Designing a nanobody against an SCP2 domain-containing protein

The target is an SCP2 domain-containing protein from Actinomycetota: MIEDILKQFKSNLTDKNIDLSSIYFEITDIDKTFNLDSCVQINSSIEDGKFLKFKISTENLLLIVKGKKHPEDLLFNEKVKISGDISILAP

The starting nanobody, numbered sequentially rather than by an antibody scheme, is: DVQLVESGGGLVQAGGSLRLSCAASGFTFSYYADYWGRQAPGKGREWVSGISLRTGKTAYASSVKGRFTISRDNAKNTLYLQMNNLKPEDTALYYCVKEEYDGSGYYFFRLARLYWGQGTQVTVSS

Every structure and binding outcome here is a computed prediction, not a measurement.

With S52N + Y106R + R110P, the binder's predicted hold on the target tightens. In the CDR3 loop, Arg110 only grazes target Glu72, whereas Pro110 rests against target Phe54, Pro71 and Ile82, a nonpolar patch that plausibly suits its ring. Arg106 gives up the tyrosine's packing and just brushes target Asn12, while Asn52 in CDR2 keeps the serine's contact with target Phe76. The pose also shifts, and no single mutation can take the credit. This candidate becomes the baseline.

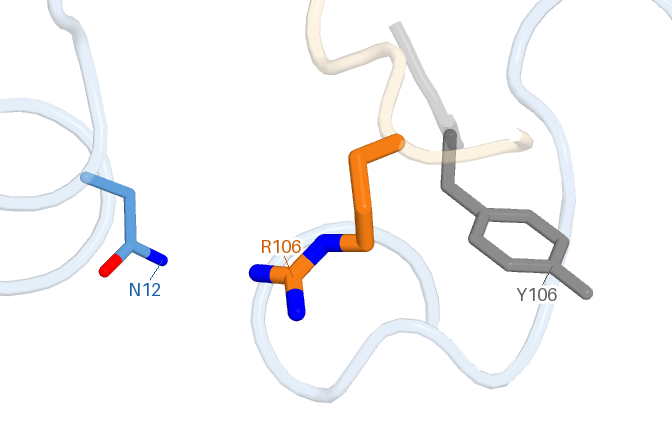
Y106R is shown near target Asn12, with the old binder overlaid on the new pose, the old side chain gray, the new one orange and target residues blue. In every panel, a dashed line is a polar contact in that particular model; only those that persist from model to model count as bonds in the text.

For the Y35R + L114R variant, modelled binding is far worse. In the baseline, Tyr35 of CDR1 lies against target Phe76, and Leu114 of CDR3 skims target Ile86. Both partners are hydrophobic and may suit arginine poorly, but the candidate has no reliable pose in which to check this. The baseline stands.

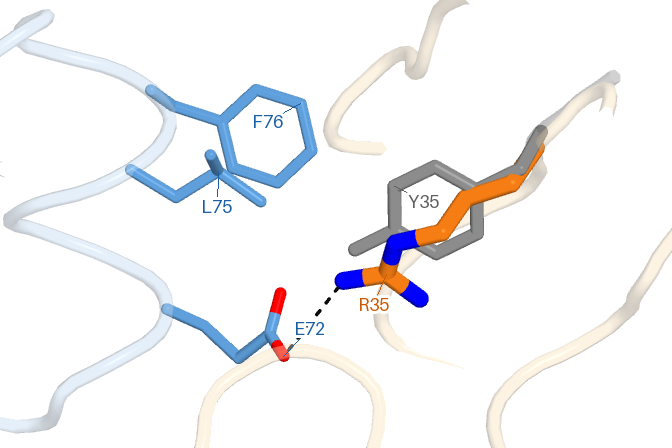
Y35R is shown with target Glu72, Leu75 and Phe76.

After F109L + P110E, the binder is expected to lose affinity. Phe109 in CDR3 reaches a broad hydrophobic cluster: target Phe9, Leu13, Ile18, Ile23, Leu36, Phe54 and Leu89. The smaller leucine retains only Phe9, Leu13 and Leu89. Glu110 leaves the proline's patch and hardly meets target Thr14. Poorer filling and the cost of burying a charge could both contribute, and neither mutation is kept.

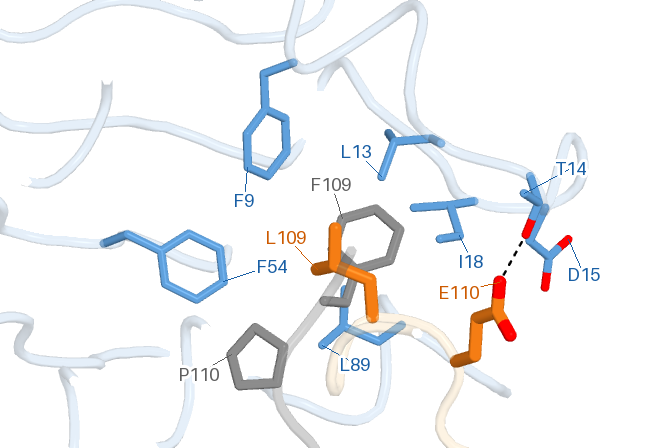
F109L + P110E is overlaid on the new pose, near target Phe9, Leu13, Thr14, Phe54 and Leu89.

For E99L + R106Y + Y107R, all in CDR3, the computed result is a loss of binding. Leu99 removes a negative charge beside target Glu72 but also loses the packing there. Tyr106 meets target Gly67, while Arg107 abandons the tyrosine's contacts with target His70 and Pro71. The binder's unchanged Phe108 and Phe109 also lose contacts, so a disturbed loop may outweigh any relief of repulsion. The candidate is dropped.

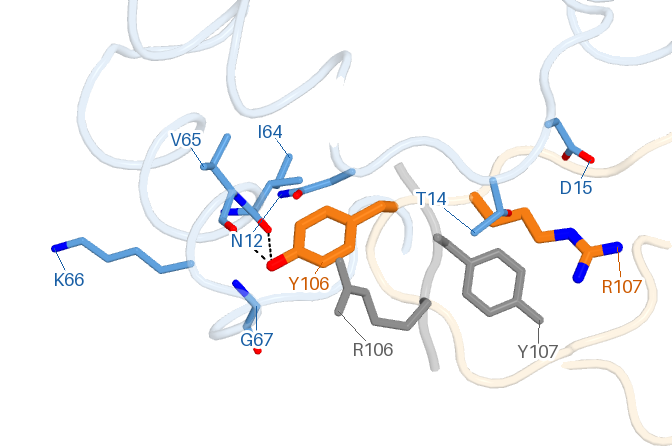
R106Y + Y107R is overlaid on the new pose, near target Asn12, Thr14 and Gly67.

Y35E + A59Y is predicted to be strongly unfavorable. The baseline's Tyr35 and its CDR2 residue Ala59 both touch target Phe76. A carboxylate or extra bulk beside that ring could be disruptive, but the model cannot place this candidate with confidence, leaving the cause open. The baseline is retained.

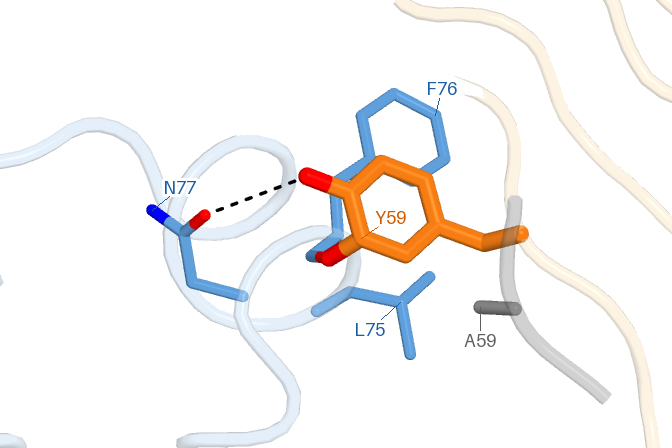
A59Y is shown with target Leu75, Phe76 and Asn77.

The A59Y + L111R mutations sharply reduce predicted affinity. Tyr59 finds room against target Leu75 and Phe76 in a shifted pose. In CDR3, Leu111 contacts target Ile82 and Ile86 and makes a backbone hydrogen bond to Glu72; Arg111 instead forms a salt bridge with target Asp15 and leans on Pro91. The new ion pair apparently cannot repay the packing lost in the rearrangement. Both mutations are discarded.

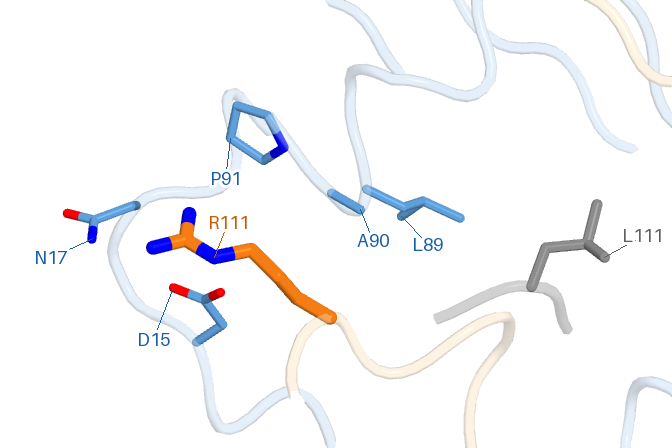
L111R is overlaid on the new pose, near target Asp15, Leu89 and Pro91.

With K57N + F108I + F109N, the modelled grip loosens greatly. Asn57 in CDR2 loses the lysine's hydrogen bond to target Asn77. Phe108 covers target Phe9, Asn12 and Leu13, but Ile108 keeps only Asn12, and Asn109 makes no lasting contact. Offering a small polar amide to the hydrophobic cluster is probably costly, although its effect is not isolated. The baseline stays.

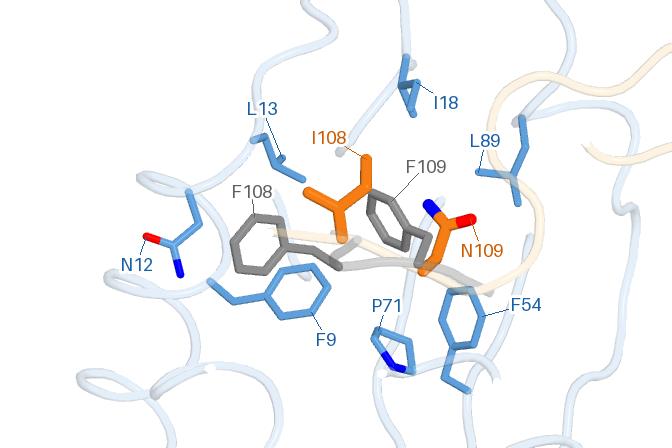
F108I + F109N is shown with target Phe9, Asn12, Leu13, Phe54 and Leu89.

For the Y35P + I51V variant, predicted binding is worse. Position 51 in CDR2 only brushes target Phe76 with either side chain. Pro35 loses the tyrosine's packing on that ring, and the binder's nearby Ala33 loses it too. Proline may distort the local backbone as well as remove aromatic surface. Despite a new salt bridge from binder Arg113 to target Asp15, the candidate is set aside.

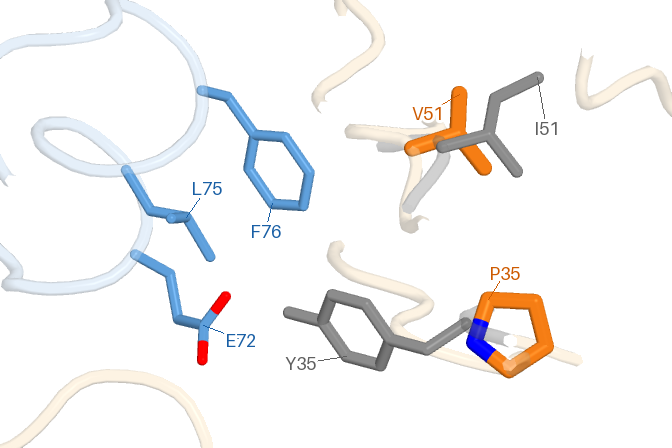
Y35P + I51V is shown with target Glu72, Leu75 and Phe76.

After Y32M + Y107I + P110N, computed affinity falls below the baseline. Tyr32 in CDR1 lies against target Glu72 and hydrogen bonds to Asp73, whereas Met32 has no stable partner. The pose shifts, with Ile107 meeting target Leu13 instead of His70 and Pro71, and Asn110 merely grazing target Thr14. A polar replacement for Pro110 again leaves the nonpolar patch, which may explain part of the loss. Nothing is carried forward.

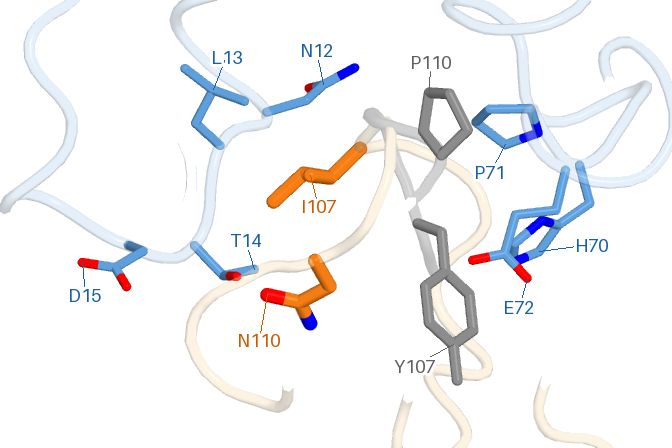
Y107I + P110N is shown with target Leu13, Thr14, His70 and Pro71.

For G50M + Y107L, the predicted result is a large loss of binding. Gly50 in CDR2 sits at the edge of target Phe76, where a methionine might not fit, and Leu107 replaces the ring that contacts target His70 and Pro71. No dependable pose emerges, so contacts cannot settle the cause. The baseline is unchanged.

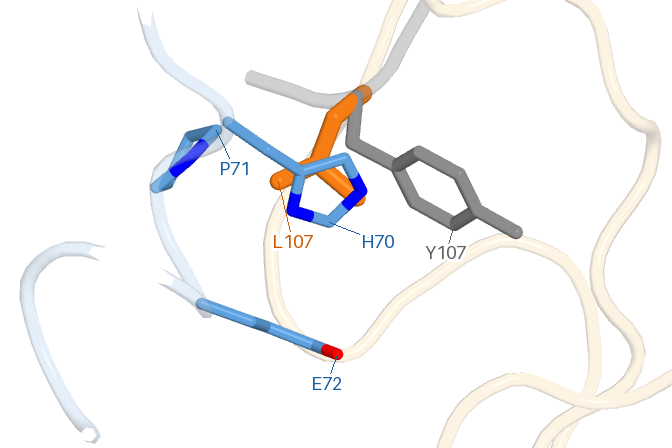
Y107L is shown with target His70, Pro71 and Glu72.

Y32L + I51L has essentially no effect on modelled binding. Leu32 preserves the packing on target Glu72 without the tyrosine's hydrogen bond to Asp73, suggesting that this bond is dispensable. Leu51, like isoleucine, scarcely reaches target Phe76. With no clear gain, the baseline remains.

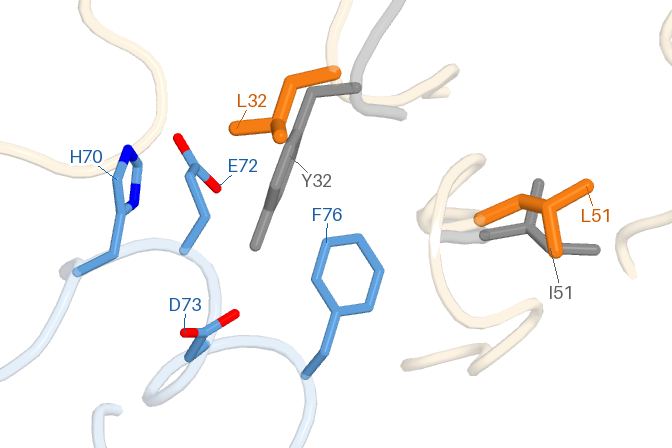
Y32L + I51L is shown with target Glu72, Asp73 and Phe76.

The Y35H + I51D mutations enhance predicted affinity. His35 keeps an aromatic ring against target Phe76, while Asp51 remains as marginal there as isoleucine. The binder's Pro110 and Leu111 both gain contact with target Leu75. A smaller ring at position 35 may let CDR3 settle closer, though the contacts do not separate the two mutations. This candidate becomes the baseline.

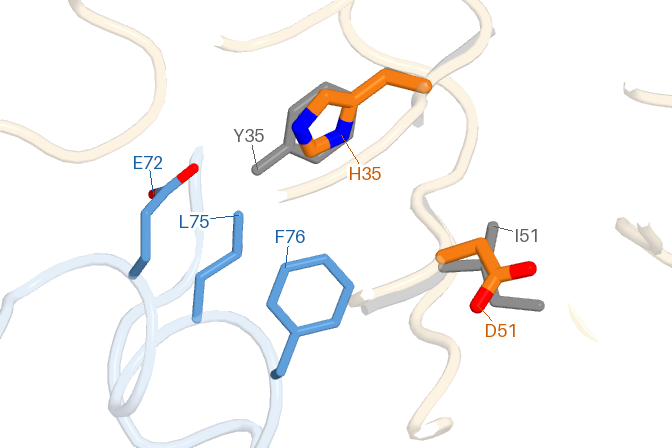
Y35H + I51D is shown with target Glu72, Leu75 and Phe76.

With Y107A + P110T, the predicted hold weakens greatly. Ala107 retains little of the tyrosine's contact with target Pro71. The baseline's Pro110 nestles among target Phe54, Pro71, Glu72, Leu75 and Ile82, yet Thr110 holds none of them steadily. Since threonine is similar in size, proline's nonpolar ring or its constraint on the backbone may be what matters. Neither mutation is adopted.

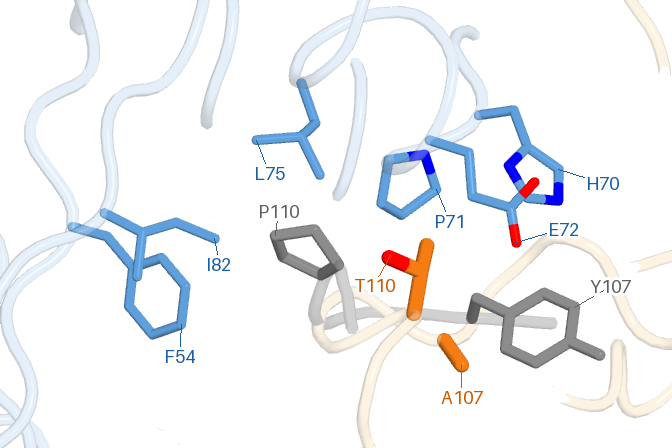
Y107A + P110T is shown with target Phe54, Pro71, Glu72, Leu75 and Ile82.

The K57I + Y107F + F108Y variant is computed to bind about as well as the baseline. Ile57 exchanges a hydrogen bond to target Asn77 for packing on Phe76, and Phe107 eases away from target Pro71. Tyr108 keeps target Phe9, Asn12 and Leu13 but loses Ile64. These changes may be minor or may offset one another, and the baseline is kept.

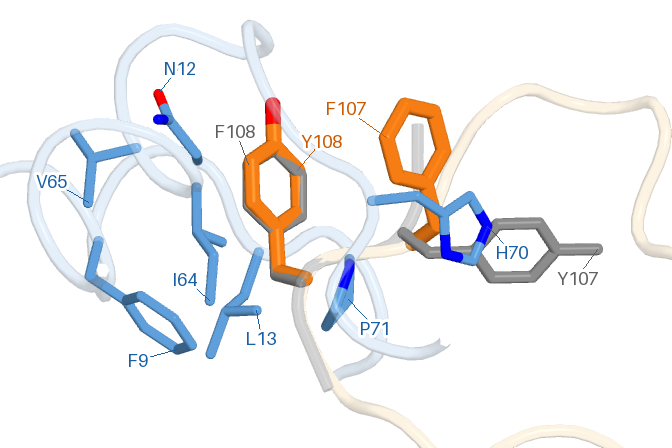
Y107F + F108Y is shown with target Phe9, Asn12, Leu13, Ile64 and Pro71.

After Y107R + F108M, the binder is expected to gain affinity. Met108 keeps the phenylalanine's contacts with target Phe9, Asn12, Leu13 and Ile64 and adds Val65, perhaps because a flexible chain follows this surface better than a rigid ring. Arg107 only skims target Pro71, so the tyrosine's packing there appears dispensable. Neither mutation is tested alone, and both enter the baseline.

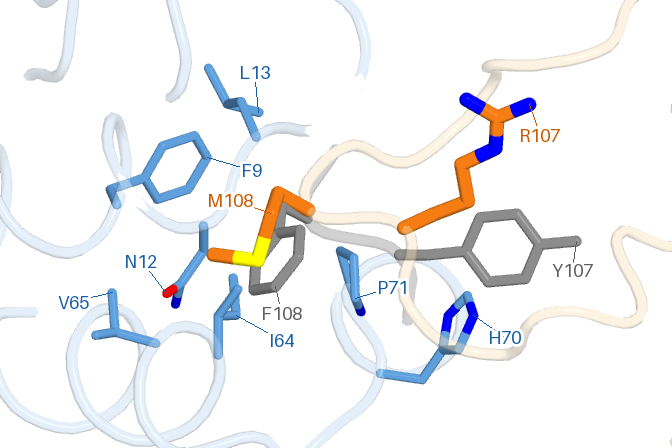
Y107R + F108M is shown with target Phe9, Leu13, Ile64, Val65 and Pro71.

For N52I + R107I + P110Q, the modelled result is a large loss of binding. Ile52 still contacts target Phe76, but Gln110 leaves the proline's site for target Asp15. In the shifted pose, Ile107 occupies target Phe9 and Leu13, while Met108 moves toward target Phe54 and Pro71. This reshuffling suggests that Pro110 helps keep its neighbors in place. The candidate is not retained.

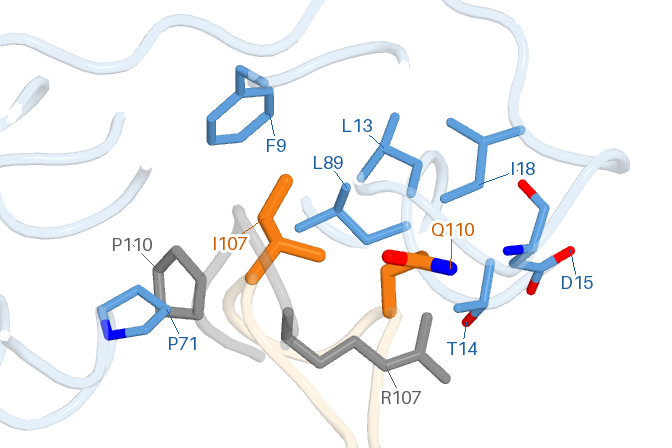
R107I + P110Q is overlaid on the new pose, near target Phe9, Leu13, Asp15 and Pro71.

The best design overall carries Y35H + I51D + S52N + Y106R + Y107R + F108M + R110P. It is predicted to bind far better than the starting nanobody, with a confidently modelled interface.

Its sequence is: DVQLVESGGGLVQAGGSLRLSCAASGFTFSYYADHWGRQAPGKGREWVSGDNLRTGKTAYASSVKGRFTISRDNAKNTLYLQMNNLKPEDTALYYCVKEEYDGSGRRMFPLARLYWGQGTQVTVSS

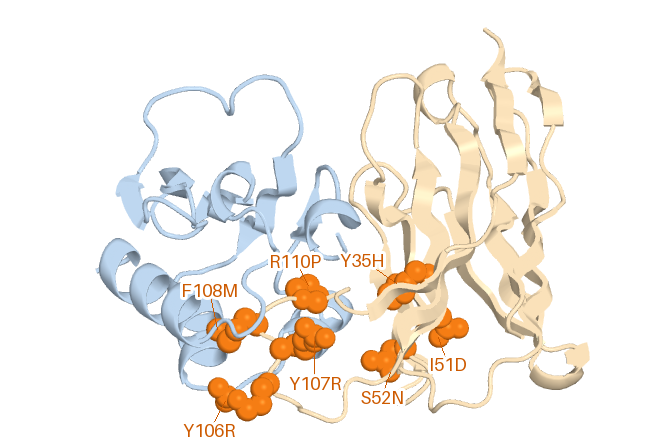
The whole final complex is shown with the target pale blue, the binder pale orange and side chains that differ from the start as orange spheres.

The predictions favor a binder built around a nonpolar stretch of CDR3. Position 108 suits a sizeable hydrophobic side chain, with methionine reaching from target Phe9 to Val65. Position 109 suits phenylalanine in the broad hydrophobic cluster, 110 suits proline against target Phe54, Pro71 and Leu75, and 111 suits leucine against target Leu75, Ile82 and Ile86.

They also favor an aromatic ring at position 35, which joins the binder's Ala33, Asn52 and Ala59 around target Phe76. The framework adds contacts that no candidate tests: Arg45 hydrogen bonds to the backbone of target Ile86, Trp47 and Trp116 rest against that same residue, and Lys65 pairs with target Glu78. Binder positions 32, 51, 57 and 107 appear to allow some variety.

The changes to avoid, judging from mutations made in combination, are replacing Pro110, making position 109 smaller or polar, placing a charge at 35 or 111 or a proline at 35, and possibly adding bulk at 50 or 59. In these models, a new salt bridge does not make up for lost hydrophobic packing.